The binder covered one face of a β-sheet in a bacterial alanine–tRNA ligase, the enzyme that attaches alanine to its tRNA. Two binder helices lay across this largely hydrophobic face, while a strand near the binder's C-terminus paired with the edge of the sheet and ran beside a target helix. The structures and binding effects described here were all computed rather than measured.

Target sequence: MENKDQSDVLVLAAKIGEKANLIAAVKDDFVKKGLKAGDLIKAIAPKVNGGGGGRPNMAQAGGSNPDNIKAALQAAREWLESQNG

Starting binder: GENEEDEETYETLLEILKAASKGVVEKIGEKGGDMEVVQSFMKKAEKAAAKAEEEDFDPADFLFEFVDELLKLLKKYNVEEFQLPGFAMLRFKN

The first candidate was L63W, in the binder's third helix, where leucine rested on the target's L10, L12 and M58. The resulting binder was predicted to grip the target far less firmly than the starting design. Tryptophan reached I23 but left L10, and the binder's first helix lost contacts, including the salt bridge from its D6 to the target's R55. The large ring probably did not fit between helix and sheet, and leucine stayed.

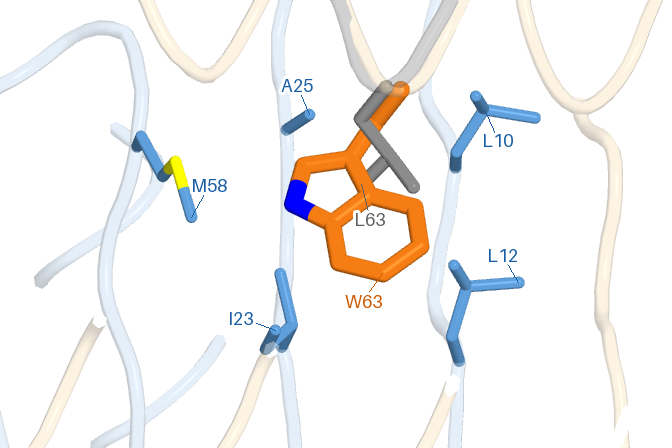
L63W beside the target's L10, L12, I23, A25 and M58, with the old side chain gray, the new one orange and target residues blue. Each close-up shows one of several predicted models, with close polar atoms joined by dashes; the text counts only contacts that most of the models share.

A88L changed the binder's strand, where alanine made a backbone hydrogen bond to the target's A13 and touched L73. The computed verdict was a gain. Leucine kept the backbone bond and met the target's I69 and K70 in place of L73. Its longer side chain plausibly buried more nonpolar surface against the target helix, where even lysine offers a hydrocarbon stem. This became the best design so far.

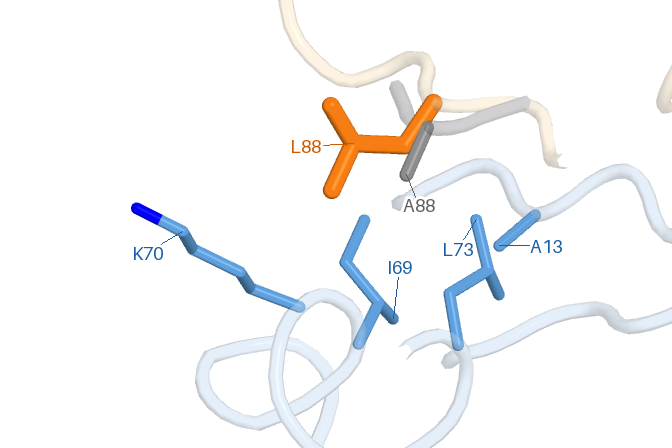
A88L with the target's A13, I69, K70 and L73.

T9I, in the first helix, replaced a threonine that lay against the target's M58. It left the modelled hold tighter than in the best design so far. Isoleucine kept M58 and added R55, although some nearby contacts were lost, including that of the binder's L13 with M58. Both residues are β-branched, but trading a hydroxyl for hydrocarbon likely suited the methionine and the arginine's stem. T9I was carried forward with A88L.

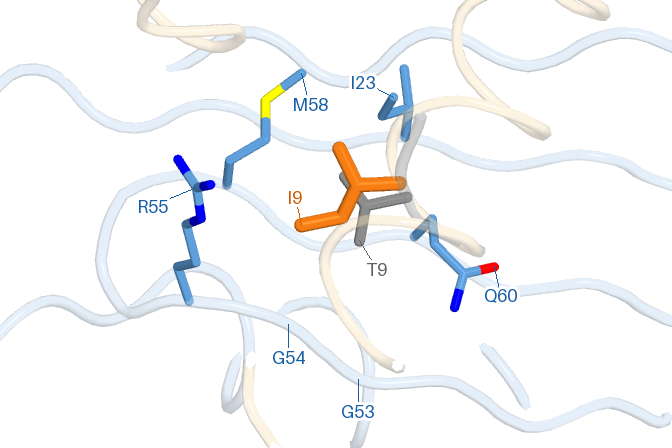
T9I with the target's R55, M58 and Q60.

M89K altered a strand residue that leaned on the target's L12. The edit was predicted to be highly detrimental to binding. Lysine hardly reached L12, and both earlier edits lost a contact: the binder's I9 with R55 and its L88 with K70. Although similar in length to methionine, lysine ends in a charge, which was probably unwelcome on this hydrophobic face. Methionine was retained.

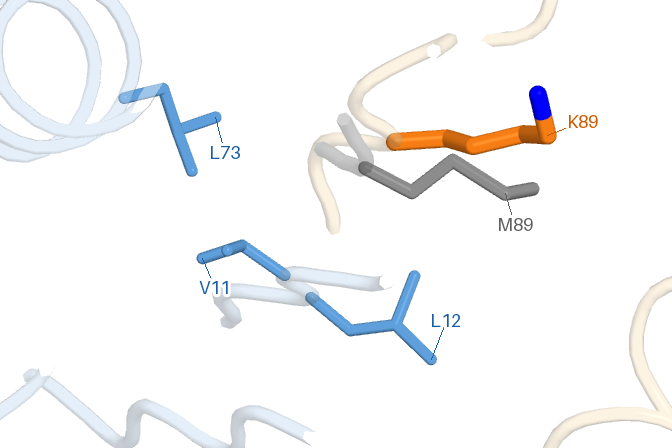
M89K with the target's V11, L12 and L73.

F92L came farther along the strand, where phenylalanine made backbone hydrogen bonds to the target's D8 and V9 and nestled against V9, L80 and E81. The prediction was reduced binding. Leucine preserved the backbone bonds, but its side chain touched only L80. It was apparently too small to span the space between the target's strand and helix, so the edit was dropped.

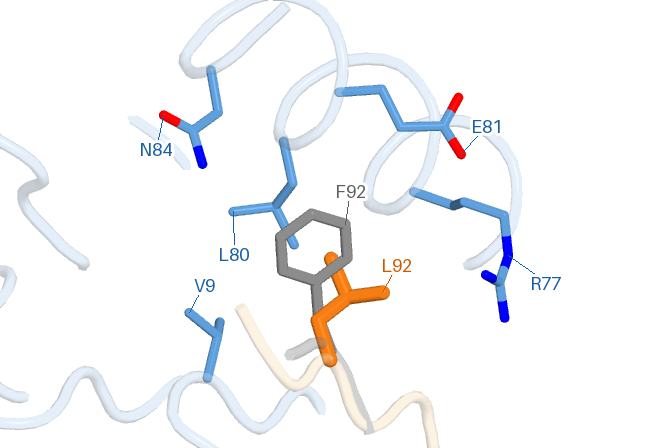
F92L with the target's V9, L80 and E81.

L63W was then tried on the design carrying T9I+A88L, in which the binder's L63 also contacted the target's L10, L12 and M58. Affinity was expected to fall sharply. Tryptophan again exchanged L10 for I23. This time the binder's L13 lost I23, and its D58 came close to the target's D28, a pairing of like charges. The same result in two backgrounds suggested a poor fit at the site itself, and the edit was discarded.

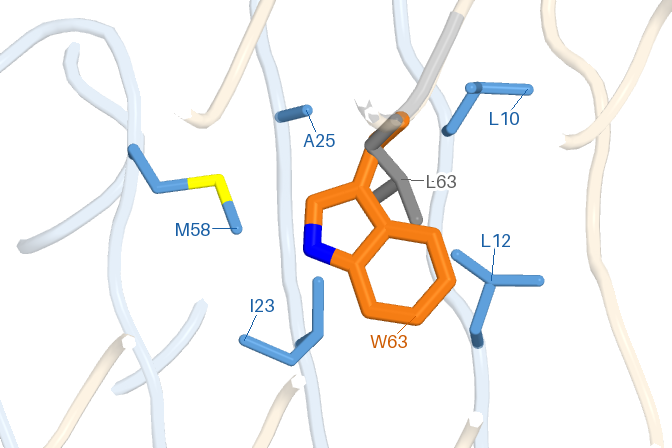
L63W with the target's L10, L12, I23, A25 and M58.

F92M revisited the phenylalanine lying among the target's V9, L80 and E81. This candidate was predicted to grip less firmly than the best design so far. Like leucine, methionine held on to the backbone bonds and L80 while giving up the other side-chain contacts. A flexible chain seemed no substitute for a broad, flat ring, and phenylalanine remained.

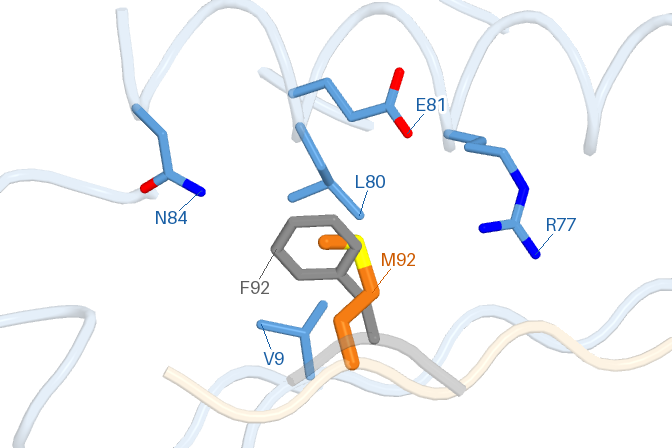
F92M with the target's V9, L80 and E81.

I9S replaced the binder isoleucine that touched the target's R55 and M58. The computed verdict was a loss. Serine formed a hydrogen bond to the target's Q60 but left both former partners, and the binder's E8 lost its own bond to Q60. With isoleucine ranking above both threonine and serine, nonpolar bulk appeared to matter more here than a hydroxyl. Isoleucine was kept.

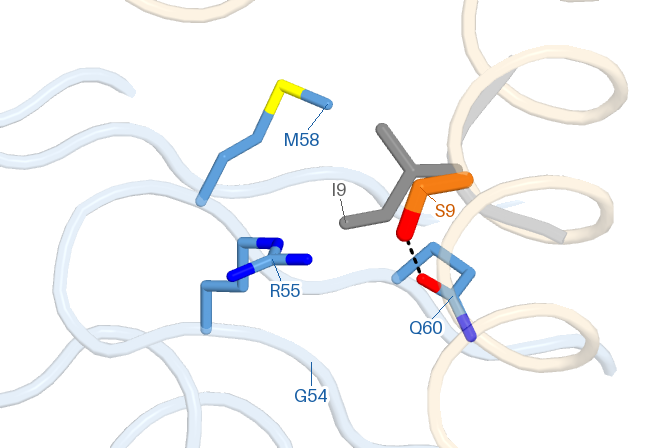
I9S with the target's R55, M58 and Q60.

E8D shortened a glutamate in the binder's first helix that lay against the target's Q60 and hydrogen-bonded to it. The modelled hold stayed about as it was. Aspartate still touched Q60 but made no hydrogen bond. That bond was probably worth little, as is common where water can compete for both partners. The best design so far went unchanged.

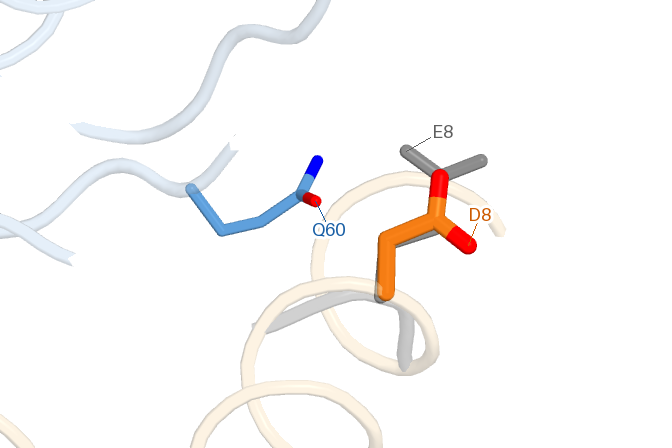
The binder's E8D edit with the target's Q60.

R91K changed a strand arginine that, in the best design so far, formed a salt bridge with the target's D5 and rested on L10. It was predicted to be detrimental to binding. Lysine kept L10 and touched S7, but the salt bridge disappeared. A positive charge alone seemed insufficient, perhaps because lysine lacks the reach and the multiple hydrogen-bond donors of arginine. The edit was set aside.

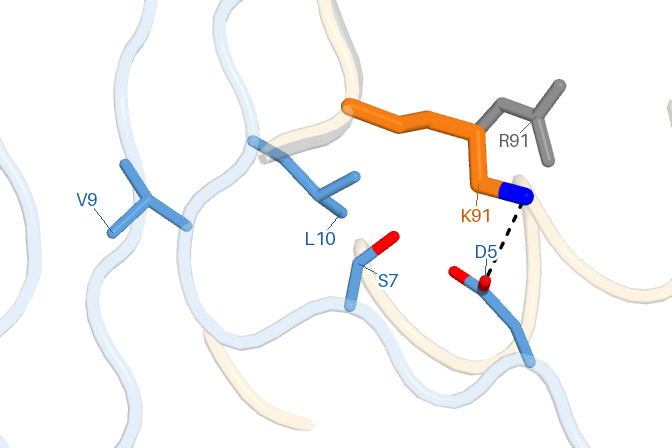
R91K with the target's D5, S7 and L10.

F64I, in the third helix, replaced a ring that spread over the target's S7 through L10 and A25 through K27. The predicted call was weaker binding. Isoleucine retained only K27. The compact, branched side chain presumably could not cover neighboring strands as the ring had, and phenylalanine stayed.

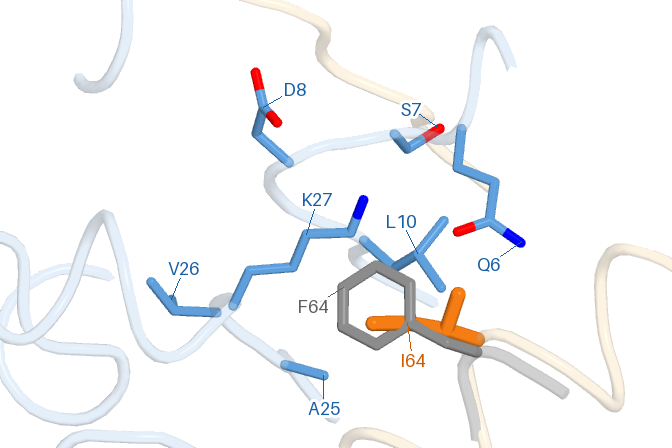
F64I with the target's S7, D8, L10, A25, V26 and K27.

L13V trimmed a leucine in the first helix that touched the target's I23. Affinity was expected to decrease. Valine still met I23, while the binder's L63 gained I23 and lost L10. These contacts did not clearly explain the result, though a shorter side chain may have loosened the packing between the binder's helices. Leucine was retained.

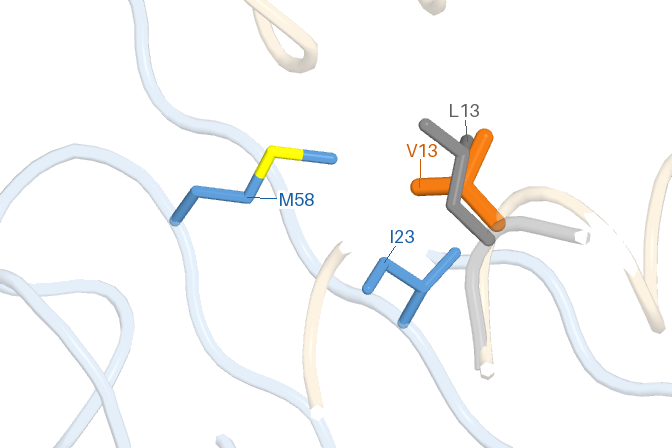
L13V with the target's I23 and M58.

L63Y returned to the binder leucine seated on the target's L10, L12 and M58. It yielded a binder predicted to grip far less firmly than the best design so far. Tyrosine kept those partners, added I23 and A25, and hydrogen-bonded to the target's backbone, while the binder's F64 lost S7 and V9. More contacts thus did not mean a better prediction. As with tryptophan, a bulky ring probably crowded the site, and burying a hydroxyl may have added to the cost. The edit was not kept.

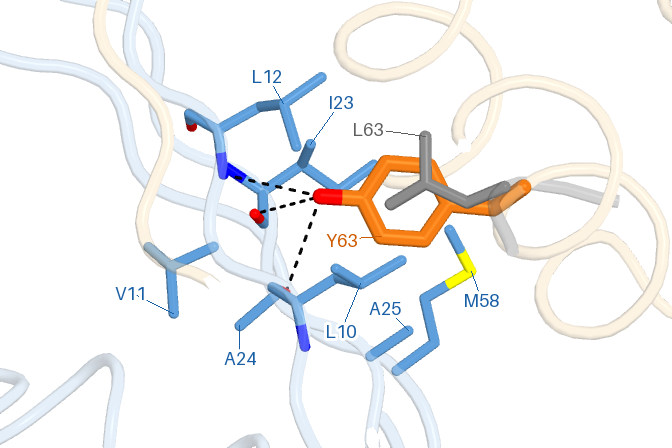
L63Y with the target's L10, L12, I23, A25 and M58.

A60E put a charge early in the third helix, where alanine touched the target's N57 and M58. The computed verdict was neutral. Glutamate kept N57 but not M58, and the binder's F64 lost V26. Lying beside a target loop, the carboxylate could probably remain in water at little cost. The best design so far kept its alanine.

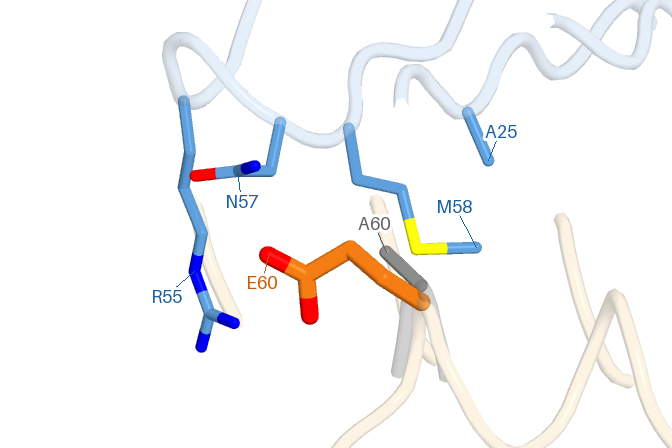
A60E with the target's N57 and M58.

L88A reversed an earlier edit, removing the leucine that met the target's I69 and K70. It left the modelled hold looser. Alanine preserved the backbone bond to A13 and touched I69 and L73, but not K70. The comparison supported the idea that the larger side chain fitted better against the target helix, now with T9I present too. Leucine stayed.

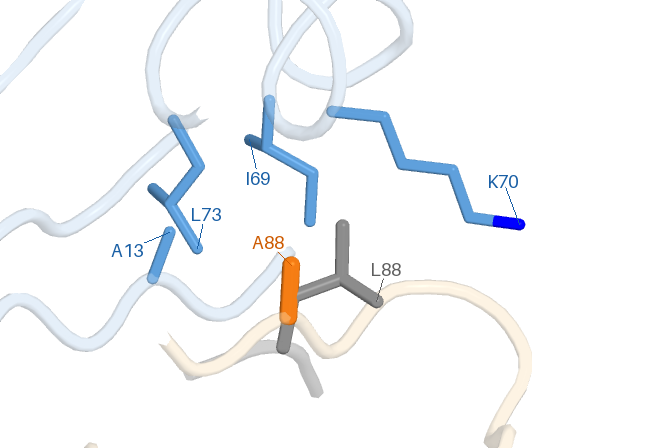
L88A with the target's A13, I69, K70 and L73.

R91M replaced the binder arginine that paired with the target's D5 and lay on L10. This was predicted to be detrimental to binding. Methionine maintained the L10 contact but could form no salt bridge. Since lysine had also kept L10, lost the bridge and fared worse, arginine's charged tip was the likely difference. The edit was dropped.

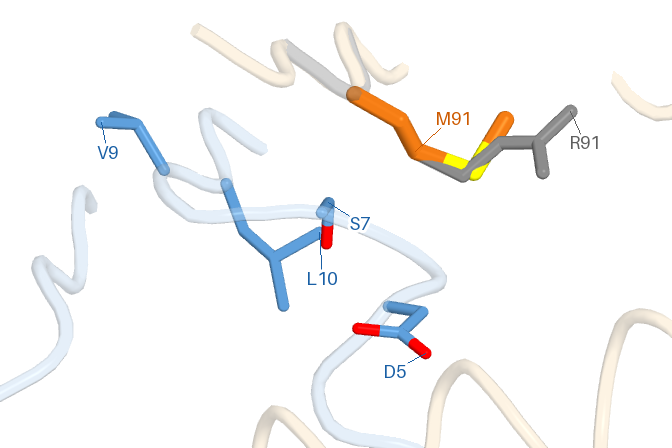
R91M with the target's D5 and L10.

The best design overall carried T9I+A88L. It was predicted to bind better than the starting design, and its interface was modelled with confidence.

Final binder: GENEEDEEIYETLLEILKAASKGVVEKIGEKGGDMEVVQSFMKKAEKAAAKAEEEDFDPADFLFEFVDELLKLLKKYNVEEFQLPGFLMLRFKN

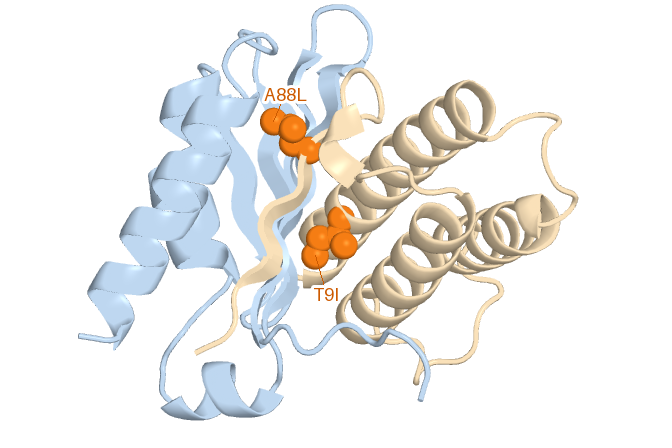
The whole final complex, with the target pale blue, the binder pale orange and the side chains that differ from the start as orange spheres.

Against this target, the predictions favored a binder strand paired with the sheet's edge and hydrophobic side chains sized to their sites. Along that strand, they preferred leucine to alanine at position 88, facing the target's I69 and K70, and methionine to lysine at 89, over L12. They also favored arginine at 91, within reach of the target's acidic N-terminal stretch, and phenylalanine at 92, between V9 and L80. In the binder's helices, they favored isoleucine at 9 against R55 and M58, leucine at 13 against I23, leucine at 63 over L10 and L12, and phenylalanine at 64 across the sheet. Binder positions 8 and 60 tolerated the acidic replacements tried.

The largest predicted losses came from bulky aromatics at binder position 63 and a charge at 89, making these the main things to avoid. Smaller side chains at 9, 13, 64, 88 and 92 were also disfavored, and new hydrogen bonds at 9 or 63 did not make up for what appeared to be a poorer hydrophobic fit.